Client: The target is a YlxR domain-containing protein: MTDLPSDGRSPRSHAGRRTCVGCRRRGERSALLRVVAVADEARPGTSRVVPDLRKRLPGRGAWLHPDADCLDKAVARRAFGRALRTADQLDLDEVVATVEALQGENSKDAEATVVAADRRKRVQR

The starting antibody Fv is: VH: QVQLVQSGAEVKKPGASVKVSCKASGYTLTKSIMHWVRQAPGQGLEWMGRIFVKPNDSKYAPRLQDRVTMTRDTSTSTVYMELSSLRSEDTAVYYCARFPFDYNDNEGTLDYWGQGTTVTVSS VL: DVVMTQSPLSLPVTLGQPASISCKSSQSLLPPYGDNDLNWFQQRPGQSPRRLIYKVSNRASGVPDRFSGSGSGTDFTLKISRVEAEDVGVYYCMQDTEKPFTFGQGTRLEIK

Predicted structure:
Amino acid sequence: MTDLPSDGRSPRSHAGRRTCVGCRRRGERSALLRVVAVADEARPGTSRVVPDLRKRLPGRGAWLHPDADCLDKAVARRAFGRALRTADQLDLDEVVATVEALQGENSKDAEATVVAADRRKRVQR
Amino acid sequence: QVQLVQSGAEVKKPGASVKVSCKASGYTLTKSIMHWVRQAPGQGLEWMGRIFVKPNDSKYAPRLQDRVTMTRDTSTSTVYMELSSLRSEDTAVYYCARFPFDYNDNEGTLDYWGQGTTVTVSS
Amino acid sequence: DVVMTQSPLSLPVTLGQPASISCKSSQSLLPPYGDNDLNWFQQRPGQSPRRLIYKVSNRASGVPDRFSGSGSGTDFTLKISRVEAEDVGVYYCMQDTEKPFTFGQGTRLEIK
């Protein structure tokens, strides 16, 4: 919700909009999951795609609606590698777990887990 | 070694339902998108749909979506395809096939296929 | 739905001679990010389909180098430089750009 826009603009809610790598539609930063690539030292040539719930991790980020349909589209298009500018093999386990929690096969537990892990709220889809 | 082993042949009457299983081994089922493709006798291949195993989500071919349901049981590494209100034109071999999930690499599309399950619908 | 049209549907070939199969899509397979998502499968008699080529020209692991794919947009070709007896079967193109995924009608390759 809150961003630090330049002075003299009308930037209320304006954290900036981002494009989802799955569906290619623009959305508010607060509605999108940011992810970054982190090299996996145990597996050379592999990076973990890490959810950035607080939107504070350094490096190039990719943005995704946290739902299965957009994840499916991102996988089919191989969009994470392009968006993150890496040729590494990508481990998506953490992204998958986060999307599942936010969609809520068990929504009570999923919401509690997400809130506990991140002081900022996430938009449920 | 990745393997997809399907349940055995089925003979059904029109109006019945069939549930075909596809048991995966050699990889973690939750790291896959499973597709179903069928082939009527002497005919080509028809995509039926896919199940995204985690986070559990299914998408079906529009002309089948009212009759097909795909589910999974991660504890047994098995996915299922159920087709209801069977008609004679549903007589086919039904295949499960894996779409690579964890990769942004060049090894795309349906890489491993089950052995096929023959479903015969006759009155 | 994207319609995939193969030609020929029946392809008798003499052993050791080349073979060529055409696949044409009803709409471009060039998504905004430049991926031609056109794939080729081989189905030998009595067997499940086998992935041969993905994304136009990439041979799958274990596929002999006599198989090659080419094309872009709407027009695609599978070539076999020298047909061997084990190549008998039906060949399908498939697009996985948009759901539903759609296959060509198949090309039956036979040794004459």

Consultant: Every structure and binding outcome here is computed rather than measured.

Client: Numbering each chain sequentially, how well does the antibody bind after heavy-chain D102Y and light-chain T97L?

Consultant: Better than before, the predictions say. Heavy-chain D102, in CDR-H3, holds a negative charge near the target's acidic D91 and D93. Tyrosine removes that charge, rests against target L92 and D93, and hydrogen-bonds to both the side chain and backbone of D93. In CDR-L3, light-chain T97 has no stable contact, and leucine only grazes target R77. Elsewhere, light-chain Y33 gains contact with target A79, while heavy-chain R50 loses its packing against target D72. The tyrosine looks the likelier contributor, but the mutations come together, so neither can take the credit. This variant becomes the current lead.

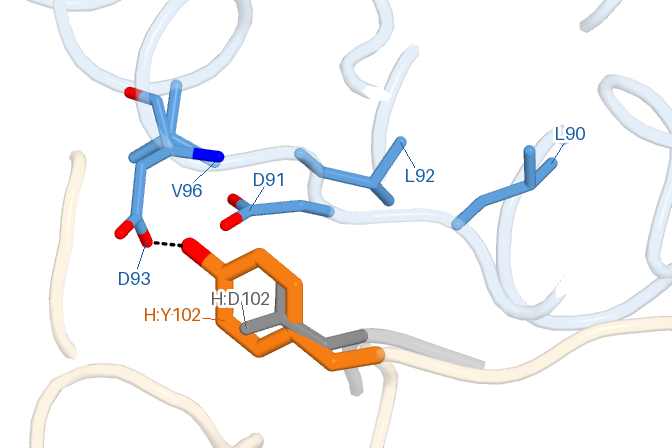
Heavy-chain D102Y beside target D91, L92 and D93, with the old side chain gray, the new one orange and target residues blue. In every panel, a dashed line is a polar contact in that particular model; the text follows the consensus of the predictions, so the two can differ.

Client: Is the light-chain K99H variant worth synthesizing if my goal is tighter binding?

Consultant: No, it is predicted to bind far worse. Light-chain K99, in CDR-L3, forms a salt bridge with D72 on a target helix. With histidine, the antibody cannot be placed reliably on the target. Histidine is shorter and mostly neutral, so it plausibly fails to maintain that charge pair.

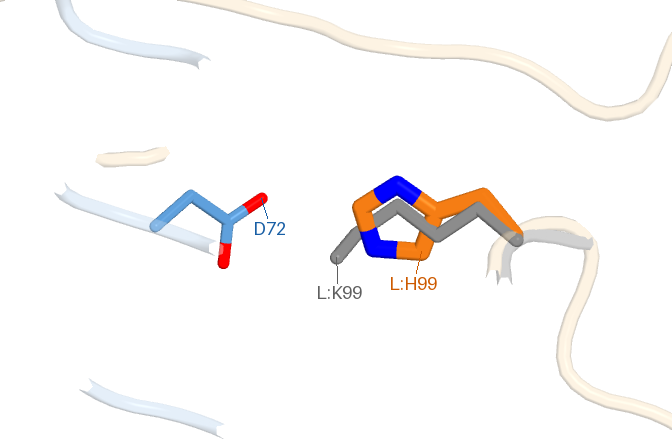
Light-chain K99H near target D72, with the variant laid onto the earlier design's pose.

Client: Does heavy-chain D57L strengthen binding to the target?

Consultant: No, predicted binding gets much weaker. Heavy-chain D57, in CDR-H2, lies against target A68 and close to target D69. Removing a negative charge beside another might seem helpful, yet the leucine variant has no dependable binding geometry. The position may prefer a small polar residue, but the contacts do not explain a loss this large.

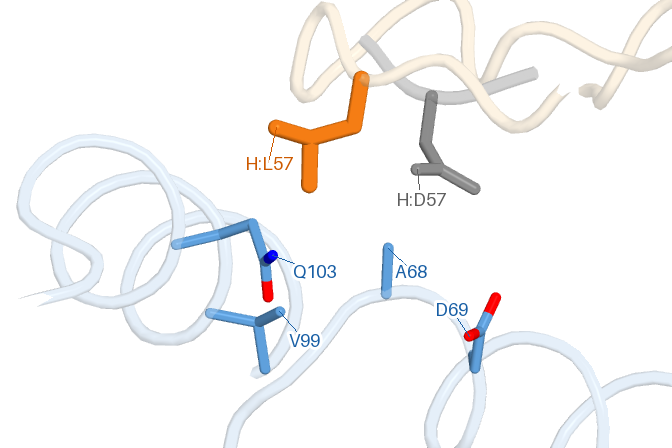
Heavy-chain D57L with target A68, D69, V99 and Q103.

Client: After heavy-chain K54R/F101L, how well does the antibody bind?

Consultant: It is expected to bind better. In CDR-H2, heavy-chain K54 lies along target V96 and E100 and forms a salt bridge with E100. Arginine keeps all of that and also reaches target A97, perhaps because its broader charged end covers more of the helix. In CDR-H3, heavy-chain F101 touches target V75 and V96, whereas the smaller leucine keeps only V75. The two effects are not separated, and both mutations carry forward in the current lead.

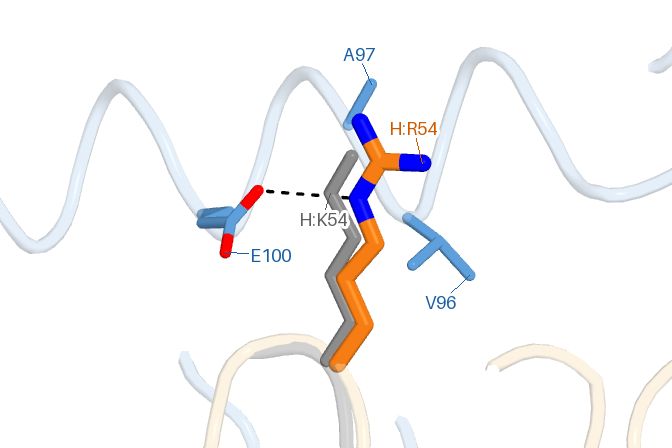
Heavy-chain K54R with target V96, A97 and E100, the old binder laid onto the new pose.

Client: On this lead, is light-chain K99H worth making for tighter binding?

Consultant: No, the prediction is that it binds worse. This time the complex can be read: the lysine's salt bridge to target D72 gives way to a glancing touch from histidine. The backbone of light-chain L97 gains a hydrogen bond to target R77, apparently too little to compensate. Losses in both backgrounds suggest that this spot needs a positive charge with enough reach.

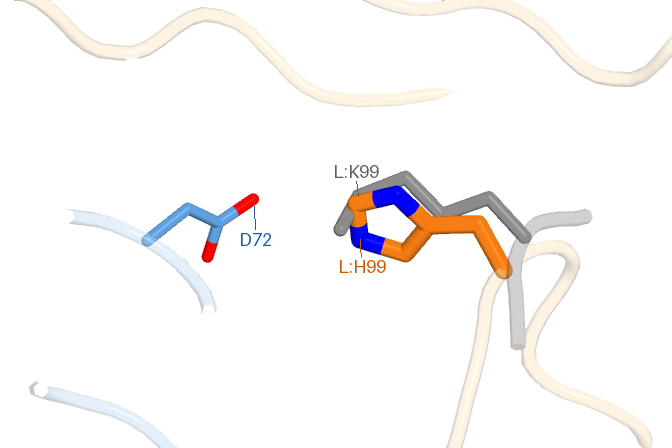
Light-chain K99H beside target D72.

Client: Does light-chain Y33A strengthen binding?

Consultant: No, computed binding stays about the same. Light-chain Y33, in CDR-L1, hydrogen-bonds to the backbone of target V21 and leans on target R24, A79 and R82. Alanine retains only faint contact with R24 and R82. The contacts do not explain why losing the ring costs so little, a reminder that a well-connected residue can still be dispensable. The current lead keeps tyrosine.

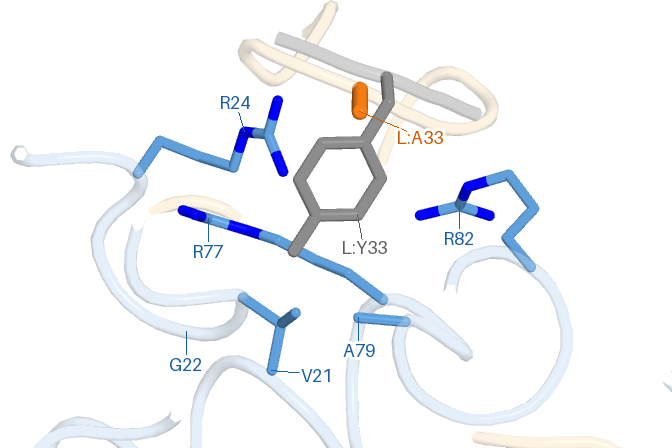
Light-chain Y33A among target V21, R24, A79 and R82.

Client: And how well does it bind after light-chain Y33W?

Consultant: About as well as before, by prediction. Tryptophan gives up the tyrosine's contacts with target V21, R24 and A79, settling against target R77 and R82 and hydrogen-bonding to R82 through its own backbone. Heavy-chain Y103 gains contact with target V75, while light-chain P32 loses target R24. Aromatic rings often lie well against arginines, so this may be an even exchange. It is not carried forward.

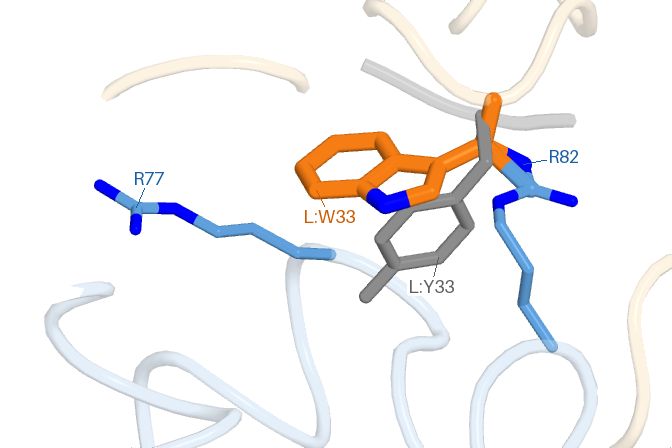
Light-chain Y33W with target R77 and R82, the old binder laid onto the new pose.

Client: Would heavy-chain R50L/F52S be worth synthesizing?

Consultant: No, it is expected to bind far worse. These CDR-H2 residues meet the same target helix: heavy-chain R50 forms a salt bridge with target D72, and heavy-chain F52 covers target L71 and D72. The variant removes both the charge and the ring, and no trustworthy arrangement of the complex emerges. Either loss, or both, could be responsible.

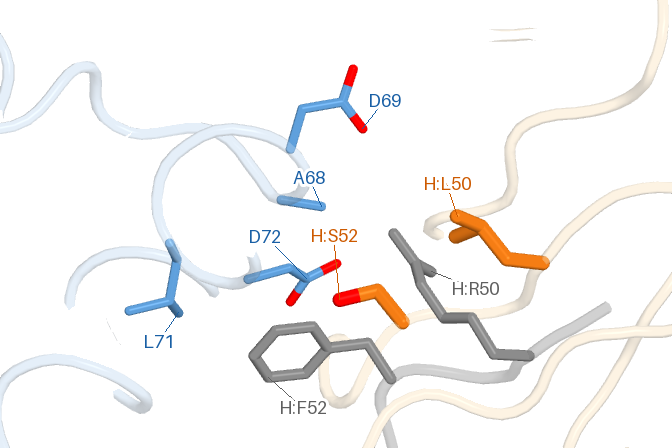
Heavy-chain R50L/F52S with target A68, D69, L71 and D72.

Client: Does heavy-chain D57N/L101W tighten binding?

Consultant: No, modelled binding gets weaker. Asparagine at heavy-chain 57 stays against target A68 and removes the like charge near target D69. Tryptophan at heavy-chain 101 extends beyond the leucine's contact with target V75 to reach L92 and V96, and light-chain D37 gains a salt bridge with target R77. All of that sounds favorable, so the contacts do not account for the result, and neither mutation can be blamed alone.

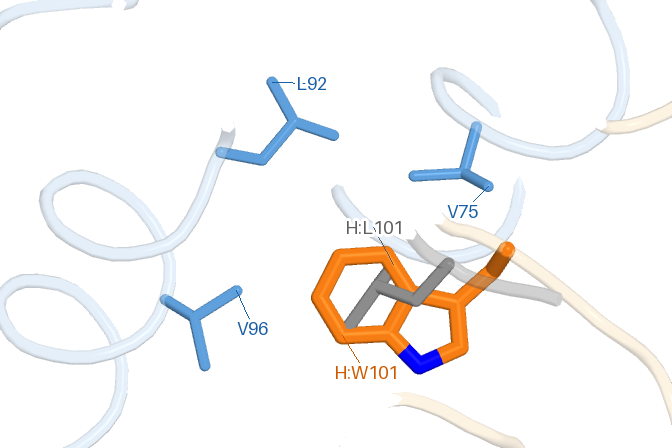
Heavy-chain L101W with target V75, L92 and V96.

Client: After heavy-chain R54W, how well does the antibody bind?

Consultant: Far less well, according to the prediction. Heavy-chain R54 runs along target V96 and A97 and pairs its charge with target E100. Tryptophan offers a large surface but no charge, and the variant's placement on the target is uncertain. The missing salt bridge is a reasonable suspect, as is the bulk of the rigid ring.

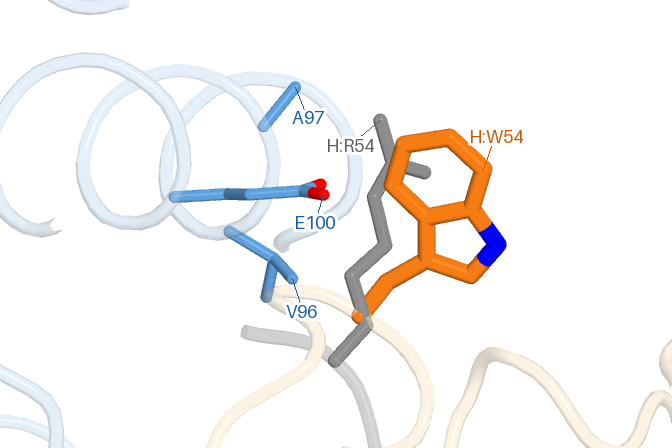
Heavy-chain R54W beside target V96, A97 and E100.

Client: Is heavy-chain R54F with light-chain K55I worth making?

Consultant: No, its computed binding is much worse. Phenylalanine still touches target V96 and E100, but loses the A97 contact and the salt bridge. In CDR-L2, isoleucine at light-chain 55 rests against target R78, as the lysine does. That mutation may contribute, but the two aromatic variants at heavy-chain 54 together suggest that covering this helix is no substitute for pairing with its glutamate.

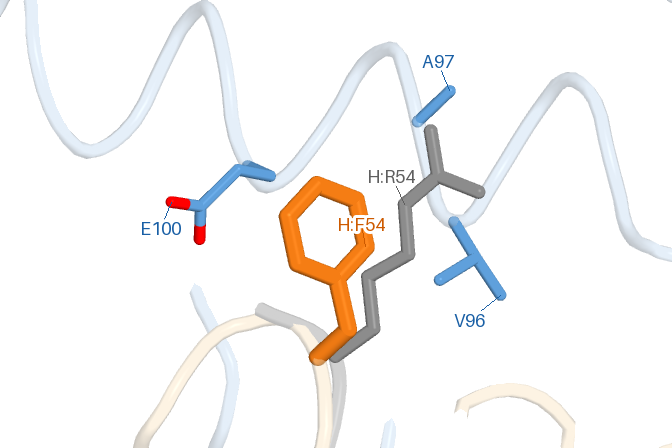
Heavy-chain R54F beside target V96, A97 and E100.

Client: Does heavy-chain D105S strengthen binding?

Consultant: No, it is predicted to stay about the same. Heavy-chain D105, in CDR-H3, contacts target R78 and hydrogen-bonds to the backbone of target G81. Serine instead uses its own backbone to bond to R78. Meanwhile, target R77 gains a contact from light-chain P31 and a salt bridge from light-chain D37. The gains and losses may cancel, and the current lead is unchanged.

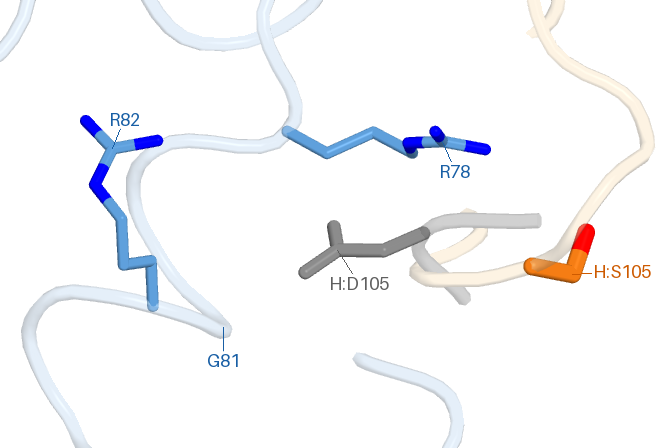
Heavy-chain D105S with target R78, G81 and R82.

Client: How well does it bind after heavy-chain F52K and light-chain G34Q?

Consultant: The expectation is much weaker binding, with no reliable bound structure. Lysine replaces the heavy-chain ring that covers target L71 and D72. Glutamine adds bulk in CDR-L1, where light-chain G34 only brushes target R82. Both variants that replace heavy-chain F52 fare badly, which hints that the ring matters, but each carries a second mutation.

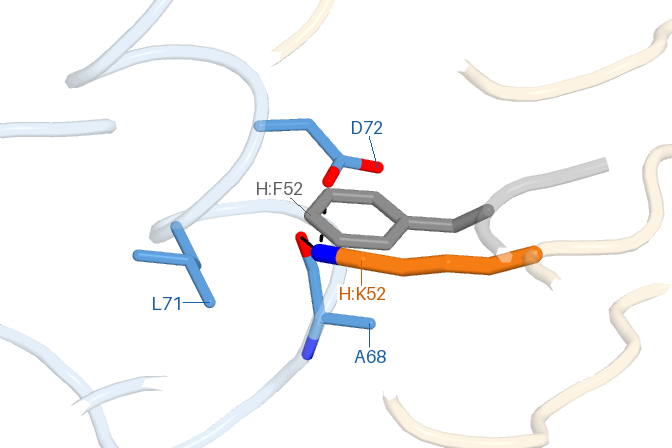
Heavy-chain F52K with target A68, L71 and D72.

Client: If I want tighter binding, should I synthesize heavy-chain Y103I/D105Q?

Consultant: Probably not, as predicted binding looks unchanged. Heavy-chain Y103 only skims target R78, Q89 and L90, while isoleucine sits against R78. Glutamine at heavy-chain 105, like serine, trades the aspartate's contacts for a bond from its backbone to target R78. This stretch of CDR-H3 seems tolerant of different side chains. Neither mutation is kept.

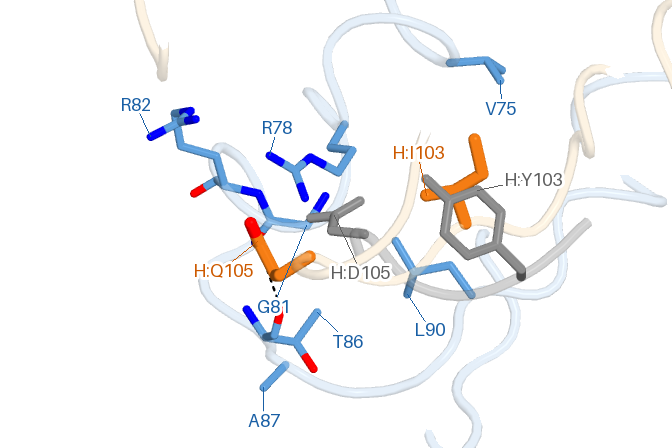
Heavy-chain Y103I/D105Q with target residues including R78, G81 and L90.

Client: Does light-chain P31N strengthen binding to the target?

Consultant: Yes, it is predicted to. Light-chain P31, in CDR-L1, makes no consistent contact in the current lead, whereas asparagine lies against target R77. Hydrogen bonds also appear from the backbone of light-chain Y33 to target R82, and from that of light-chain L97 to target R77. A neutral polar side chain suits this basic patch, and removing the rigid proline may let the loop settle closer. This variant becomes the current lead.

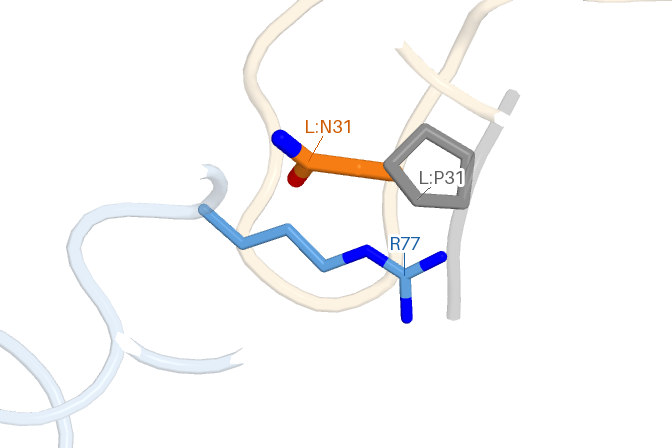
Light-chain P31N beside target R77.

Client: After light-chain N31R, how well does it bind?

Consultant: Much less well, in the modelled complex. Arginine still touches target R77, but now sets one positive charge beside another. Its neighbors lose contacts too: light-chain P32 leaves target R24, and light-chain Y33 loses both its packing against target R77 and its bond to the backbone of target V21. Repulsion plausibly displaces the loop, and the asparagine stays.

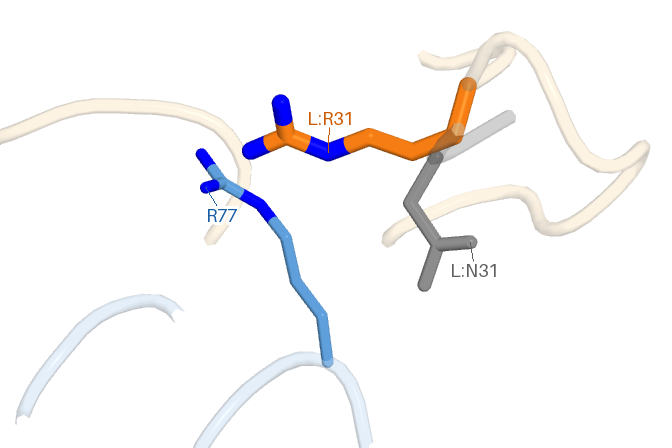
Light-chain N31R beside target R77.

Client: Is heavy-chain P55L worth synthesizing for tighter binding?

Consultant: Yes, likely so, since predicted binding improves. Heavy-chain P55, in CDR-H2, touches target A68 and E100, spanning two helical stretches. Leucine keeps both and adds target V99, so its longer hydrophobic side chain probably fills the space more fully. Nearby, heavy-chain I33 gains contact with target D72, and heavy-chain F52 with target A68. The mutation joins the current lead.

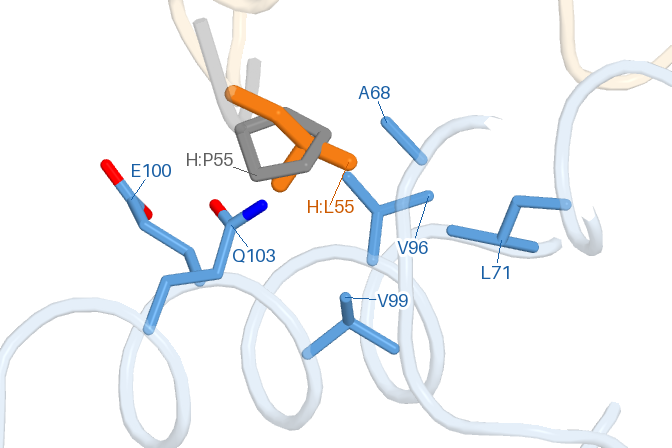
Heavy-chain P55L with target residues including A68, V99 and E100.

Client: Which design ranks best overall?

Consultant: The one with heavy-chain K54R/P55L/F101L/D102Y and light-chain P31N/T97L. It is predicted to bind far better than the start, with a confidently modelled interface. Its sequence is: VH: QVQLVQSGAEVKKPGASVKVSCKASGYTLTKSIMHWVRQAPGQGLEWMGRIFVRLNDSKYAPRLQDRVTMTRDTSTSTVYMELSSLRSEDTAVYYCARFPLYYNDNEGTLDYWGQGTTVTVSS VL: DVVMTQSPLSLPVTLGQPASISCKSSQSLLNPYGDNDLNWFQQRPGQSPRRLIYKVSNRASGVPDRFSGSGSGTDFTLKISRVEAEDVGVYYCMQDLEKPFTFGQGTRLEIK

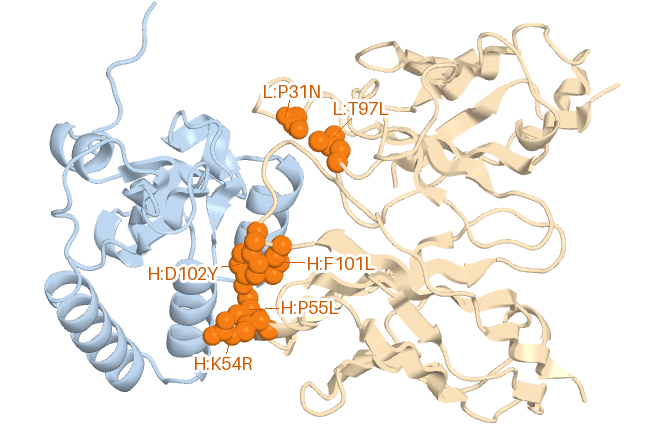
The whole final complex, with the target pale blue, the binder pale orange and side chains that differ from the start as orange spheres.

Client: What does this target want from a binder?

Consultant: The predictions favor positive side chains facing its acidic helices: heavy-chain R50 and light-chain K99 at target D72, and heavy-chain R54 at target E100. Heavy-chain K59 and K31 also pair with target D69 and D93, respectively, though no variant tests them. Among these charges, the favored design places hydrophobic or aromatic residues: heavy-chain F52 on target L71, heavy-chain L55 on target A68 and V99, heavy-chain F99 and L101 on target V75, and heavy-chain Y102 on target L92 and D93. Beside the target's basic R77, the predictions prefer a neutral polar residue, asparagine, at light-chain 31.

They disfavor arginine at that position, histidine at light-chain 99, aromatic rings at heavy-chain 54 and leucine at heavy-chain 57, where aspartate remains the best option seen. Replacing heavy-chain R50 or F52 also looks risky, though that evidence comes from paired mutations. Light-chain 33 and heavy-chain 103 and 105 tolerate the substitutions tried, with no predicted gain in binding.